The target was a DNA alkylation repair protein from an unclassified Bacteroidota bacterium, possibly a single domain of it: MTKVIKIISWFNENKNEENIKGMQRFGIKTDKTFGIKIPILRNFAKTIGKNTELARKLWQTDYHEAQILAVFITKPNELTEADLDLWVNDFNSWDICDQACMNIFDKTPFAEKKIFEWALREEEYVRRAAFAIIASIAVHDKKASNEKFIVSSQKCREKMEHG

The starting design was an 86-residue minibinder: MSKKELKEVFKALFEAMLEILDAIRKIRDKIDEDDLAIVRSAVISFGDKVFEALKKGDAKETIKIIKKELKKLKKFLKSLEKEHEE

Predicted complex (target, then binder):
């Protein structure tokens, strides 16, 4: 709580009105944004350190920069499957979606399962997340085998009969 | 579209996703961070095109589009490799 208020205060002090206009042109919602660029948020996240509970609190503020920061300070091994489902349904811009998929979702044990559950969803950013995770796994997971992917796809297809 | 037809579409899609994984793995050490963003966008575009085809309700046509778009995506990924060799 106190840390959240302090972080929002920092966002206000670093607000970038010109970048907000640029974000609007690329379809990013700006009604709860400060226009702070990703590299600046990444550096700020280093000063905070990893803190998944703070990340969950920041996510709930619905500020654009708070959600990006939440991604950067989350320990992927502390995310639950429910966290992935809650966060993916909150995505309202491509940059939050891509950052979450590249930095945390792809590193969870749920990644392959969620790819198949999300790949044909009607919600644009849920579907986007499935394909962003595929790309990230392919780049980052040097130990991955297609075996986990095949098993997850079979389980997903079996569950489709129940809705 | 029947449940059997939808199952066949999903099978084709999941097989395509495996090929996408393998194709990216072959080039990942040869491309930079800017290229990774382009790859991500291309994979997302593949997913969108499959979804648009699926909405029309023709399973056989959707499977044809999956195969066509996979071929296009693999060719694009290979072209990124050639750009970095020069």
């Amino acid at each position: 709580m106190t840390k959240v208020i302090k972080i929002i205060s920092w966002f206000n002090e670093n607000k970038n009105e010109e970048n907000i206009k640029g974000m609007q042109r690329f379809g990013i919602k700006t009604d709860k944004t400060f226009g702070i660029k990703i590299p600046i948020l990444r550096n700020f996240a280093k000063t905070i350190g990893k803190n998944t509970e703070l990340a969950r609190k920041l996510w709930q503020t619905d500020y654009h920069e708070a959600q990006i920061l939440a991604v950067f300070i989350t320990k992927p091994n502390e995310l639950t499957e429910a966290d992935l489902d809650l966060w993916v349904n909150d995505f309202n811009s491509w940059d939050i979606c891509d950052q979450a998929c590249m930095n945390i979702f792809d590193k969870t044990p749920f990644a392959e399962k969620k790819i198949f559950e999300w790949a044909l969803r009607e919600e644009e950013y849920v579907r986007r997340a499935a394909f962003a995770i595929i790309a990230s796994i392919a780049v980052h997971d040097k130990k991955a085998s297609n075996e986990k992917f095949i098993v997850s796809s079979q389980k997903c297809r079996e569950k489709m009969e129940h809705g | 579209m029947s449940k059997k037809e939808l199952k066949e579409v999903f099978k084709a899609l999941f097989e395509a996703m495996l090929e996408i994984l393998d194709a990216i793995r072959k080039i990942r050490d040869k491309i930079d961070e800017d290229d990774l963003a382009i790859v991500r966008s291309a994979v997302i575009s593949f997913g969108d095109k499959v979804f648009e085809a699926l909405k029309k309700g023709d399973a056989k046509e959707t499977i044809k589009i999956i195969k066509k778009e996979l071929k296009k995506l693999k060719k694009f990924l290979k072209s990124l490799e050639k750009e970095h060799e020069e």

Two binder helices lay across a largely helical site. Helix 1 ran from target M160 past F116, I134 and F149 to N146 and the loop around K142, while helix 2 covered target L120, R127 and F131 and reached D98. Every residue named here with a number above 86 belongs to the target, and the rest to the binder. All structures and binding effects below were computed, and none has been tested experimentally.

## Step 1: F14I

F14, on helix 1, packed against target F116, S153, C156 and R157. The F14I variant was predicted to bring no gain and no loss, so the starting design remained the running best. I14 touched only F116, but binder F10 and M17 picked up nearby contacts that may have compensated.

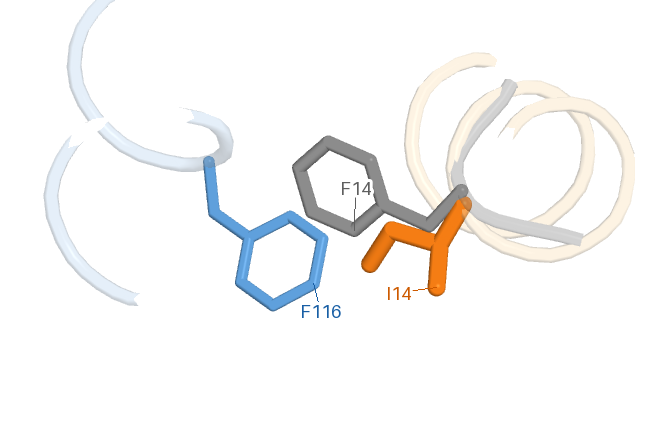
F14I beside target F116, with the old binder overlaid on the new pose, the old side chain gray, the new one orange and the target blue. These views use one predicted model apiece and draw its polar contacts as dashes; some don't hold up in repeat predictions, and the text doesn't count them.

## Step 2: L18F

L18, a turn further along, sat against target N146, F149 and I150. Introduced into this binder, L18F was a large predicted setback and was dropped. F18 kept the same partners, while binder L21 lost I134. The contacts explain little, though the ring may have been too bulky to seat the helix well.

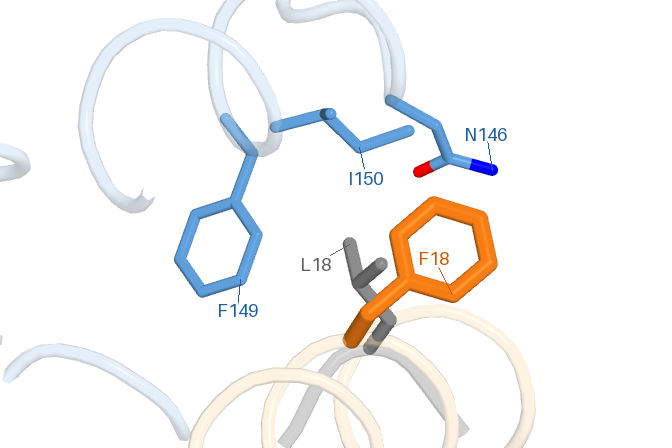
L18F with target N146, F149 and I150.

## Step 3: F14W

This mutation enlarged the ring lying on target F116, S153, C156 and R157. With F14W, the target was expected to be held more weakly, and F14 stayed. W14 gained A119 but lost C156, suggesting that the larger indole had to shift to fit.

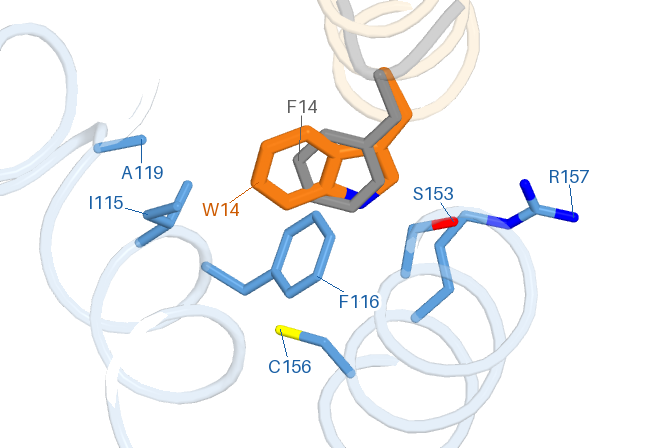
F14W among target I115, F116, A119, S153, C156 and R157.

## Step 4: G47I

G47, on helix 2, only grazed target R127 and F131. The G47I variant was predicted to bind far worse and was discarded. It gave no reliable model of the complex. Glycine probably let the helix approach the target too closely to leave room for a branched side chain.

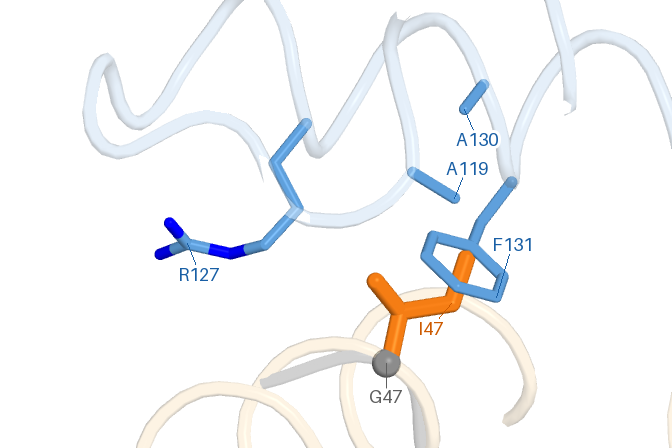
G47I overlaid on the earlier design's pose, with target A119, R127, A130 and F131.

## Step 5: F14Y/R28M

F14 occupied the patch around target F116, while R28, late in helix 1, hydrogen-bonded to the backbone of target A138 and leaned on V139 and K142. Together, F14Y/R28M were a large setback for predicted binding, and neither was kept. Y14 touched only F116, and M28 retained the packing without the hydrogen bond. Binder L18 and D22 also lost N146. Either mutation could have been responsible.

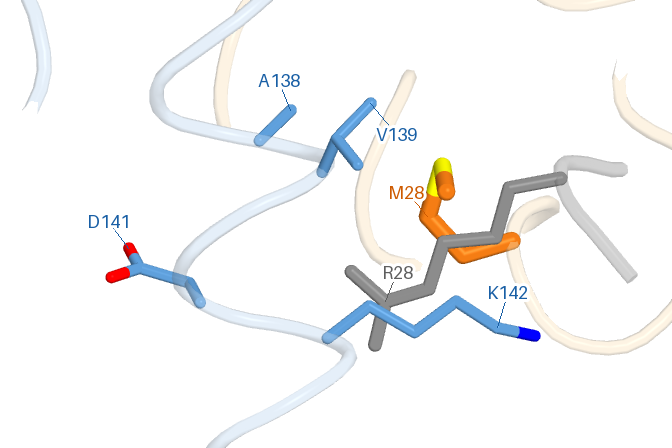
R28M with target A138, V139, D141 and K142.

## Step 6: F14L/R28F

This pair again replaced the ring on target F116 and the arginine bonded to A138. With F14L/R28F, the modeled hold on the target was far weaker, so the running best stood. L14 touched F116, F149 and S153, and F28 rested on V139 and K142. The hydrogen bonds to A138 and from binder D22 to N146 were gone. Both failed pairs removed R28, which made it a suspect without isolating it.

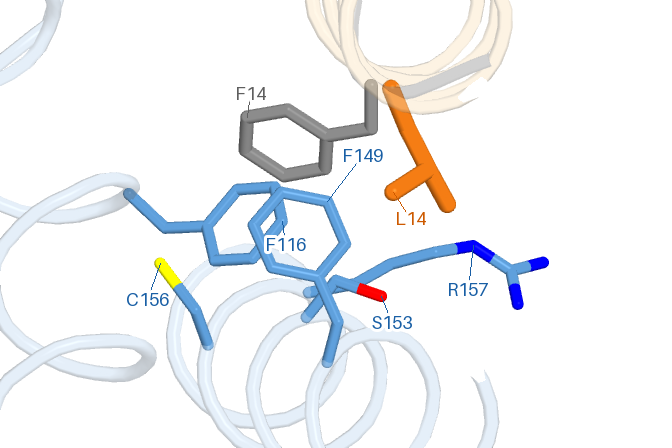
F14L with target F116, F149, S153, C156 and R157.

## Step 7: F14I/F51Y

Here the change at the F116 patch was joined by one at F51, which lay on helix 2 against target L120, E122 and R127. The F14I/F51Y variant was predicted to bind better and became the running best. I14 touched F116, S153 and R157, Y51 packed on E122 and R127, and binder K7 and F10 gained contacts. Since F14I alone had been neutral, the benefit probably came from F51Y or the combination. Tyrosine's hydroxyl may suit those charged neighbors, although no new hydrogen bond appeared there.

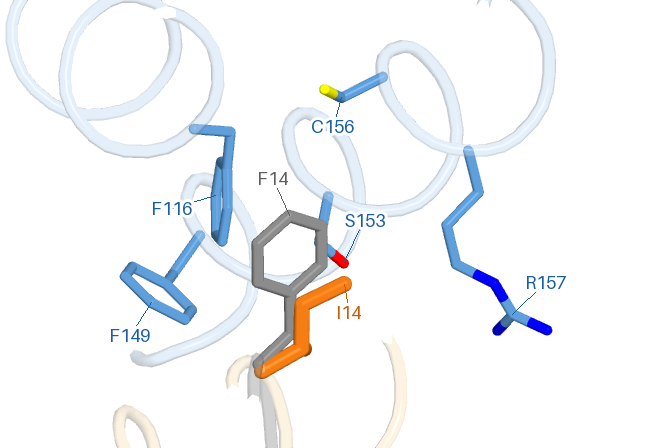
F14I with target F116, F149, S153, C156 and R157.

## Step 8: G47Y

G47 still made only glancing contact with target R127 and F131. Introducing G47Y was a severe predicted setback, and glycine was retained. Again, no trustworthy pose emerged. With both branched and aromatic replacements failing, lack of space was the likeliest reason.

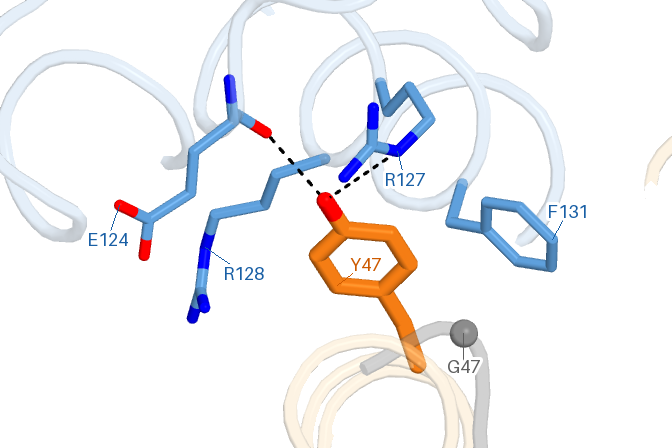
G47Y with target E124, R127, R128 and F131.

## Step 9: L6F/D22E

On helix 1, L6 touched target M160 and D22 hydrogen-bonded to N146. With L6F/D22E, the target was expected to be held about equally tightly, and the pair was not carried forward. F6 added L120 and E22 kept the hydrogen bond, but binder R25 lost a salt bridge to D141. Gains and losses may have canceled.

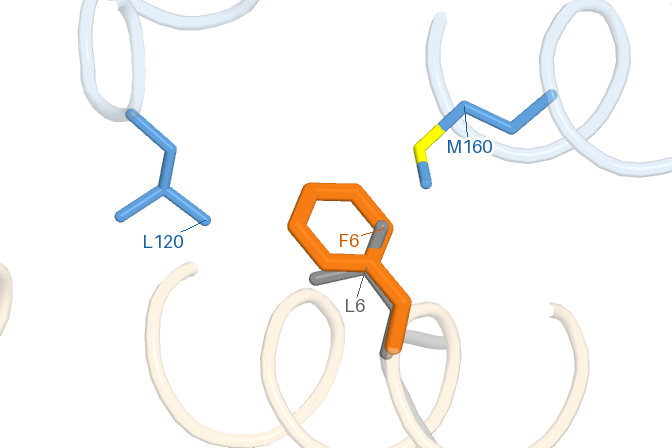
L6F with target L120 and M160.

## Step 10: D48N

D48, on helix 2, had formed a salt bridge with target R127 in the starting design but hardly reached it in the running best. The D48N variant was a keeper, predicted to bind better. N48 hydrogen-bonded to R127, and binder D29 gained a salt bridge with K142. A neutral amide may have served better than a poorly paired charge, which is costly to strip of water.

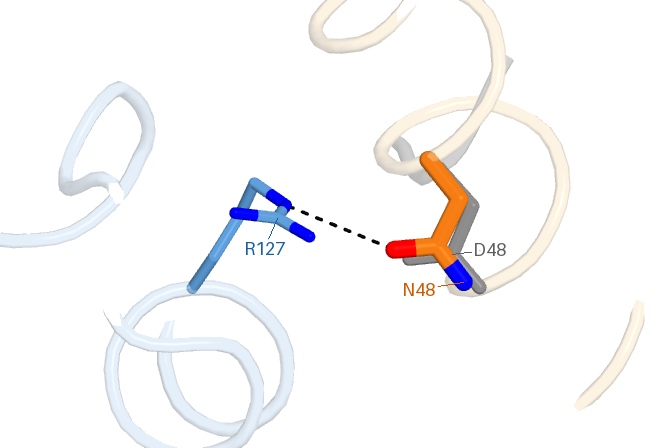
D48N with target R127.

## Step 11: R28F

R28 now hydrogen-bonded to the backbones of target A138 and D141 and packed on V139, despite the nearby positive charge of K142. Introduced alone, R28F was a major setback for computed binding and was rejected. F28 touched V139 and K142 but could not donate those bonds. They were probably a key anchor, whose loss could also account for steps 5 and 6.

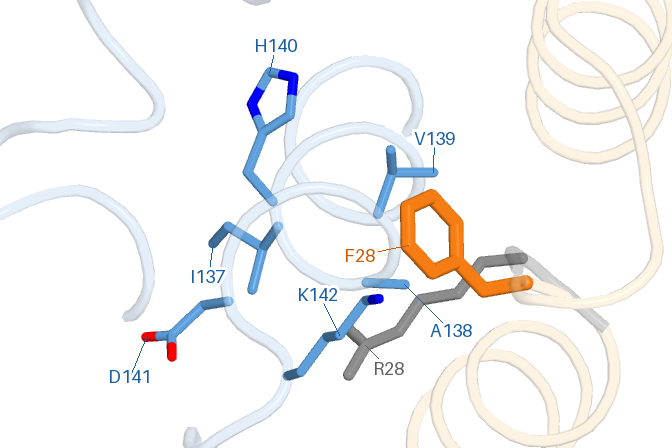
R28F beside target residues I137 through K142.

## Step 12: K3G

K3, near the start of helix 1, just brushed target G163. After K3G, the predicted hold was essentially unchanged, and K3 stayed. G3 made no steady contact, so the lysine had apparently contributed little in this design.

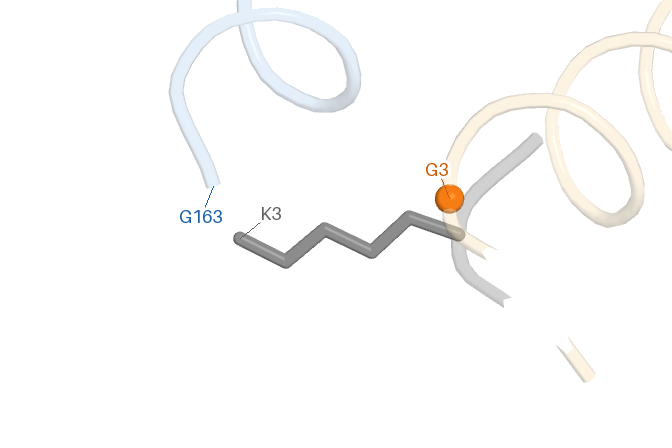
K3G with target G163.

## Step 13: R25M

R25, on helix 1, packed on target A138 and A144 and hydrogen-bonded to N146. The R25M variant was dropped, with far worse predicted binding. M25 kept only A144, and binder M17 and L18 lost contacts too. Methionine mimics arginine's aliphatic stem but lacks its polar tip, which probably helped position the helix.

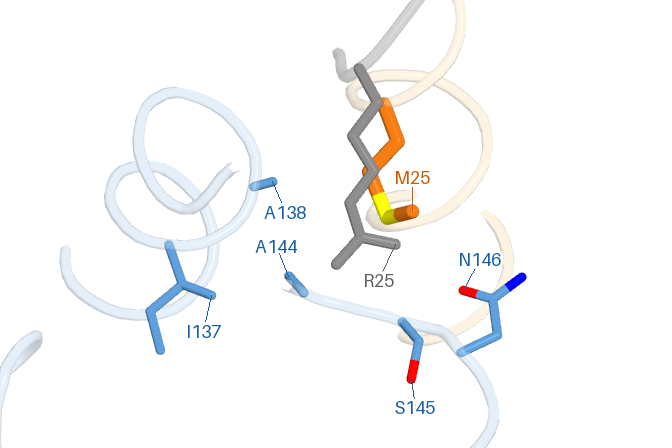
R25M with target I137, A138, A144, S145 and N146.

## Step 14: L18R

L18 still nestled against target N146, F149 and I150. In this binder, L18R was a large predicted setback and was set aside. R18 lost those partners and merely grazed F116, while binder I14 and M17 also shed contacts. Taken with L18F, this suggested a hydrophobic pocket that tolerates neither extra bulk nor charge.

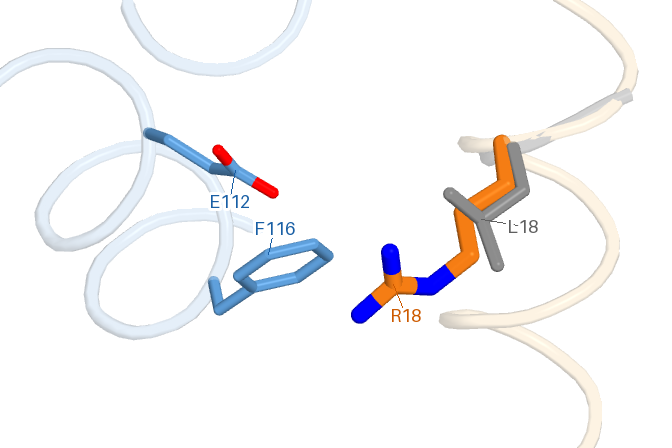
L18R with target E112 and F116, the old binder overlaid on the new pose.

## Step 15: K7I

K7, early in helix 1, lay against target M160 and E161. With K7I, the target was expected to be held more tightly, and the mutation joined the running best. I7 kept both partners, binder K3 gained a hydrogen bond to the M160 backbone, and K11 reached R157. Isoleucine probably made a firmer hydrophobic partner for methionine, settling this end of the helix.

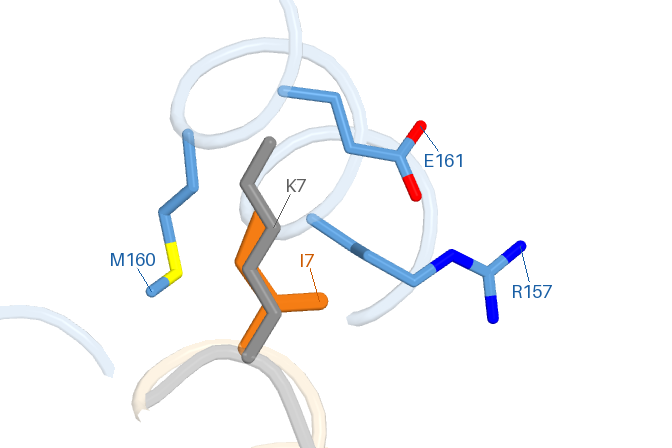
K7I with target R157, M160 and E161.

## What the target wants

The best design carried K7I/F14I/D48N/F51Y and was predicted to bind far better than the start, with a confidently modeled interface: MSKKELIEVFKALIEAMLEILDAIRKIRDKIDEDDLAIVRSAVISFGNKVYEALKKGDAKETIKIIKKELKKLKKFLKSLEKEHEE

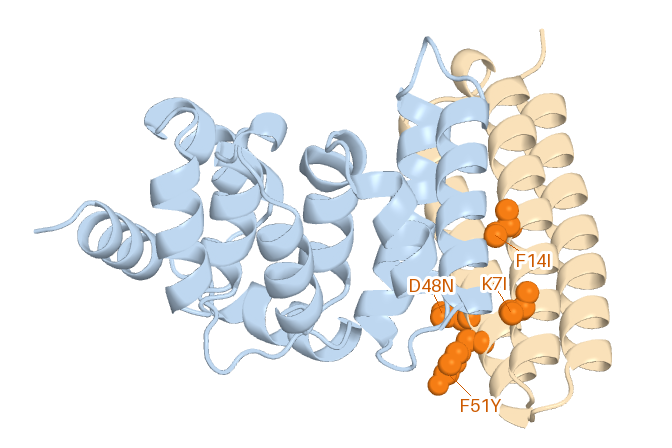
The final complex, with the target pale blue, the binder pale orange and the changed side chains as orange spheres.

The predictions favor a hydrophobic face on binder helix 1, with isoleucine at 7 against target M160, isoleucine or phenylalanine at 14 against F116, and leucine at 18 against F149 and I150. Binder F10, M17 and L21 completed that face but were never varied. Further along, the models favor arginines at 25 and 28, hydrogen-bonding to target N146 and the backbone of A138 and D141.

On helix 2, they favor glycine at 47, asparagine at 48 and, at least alongside I14, tyrosine at 51, all near target R127. The changes they disfavor are tryptophan at 14, bulk or positive charge at 18, large side chains at 47, and hydrophobic replacements for R25 or R28.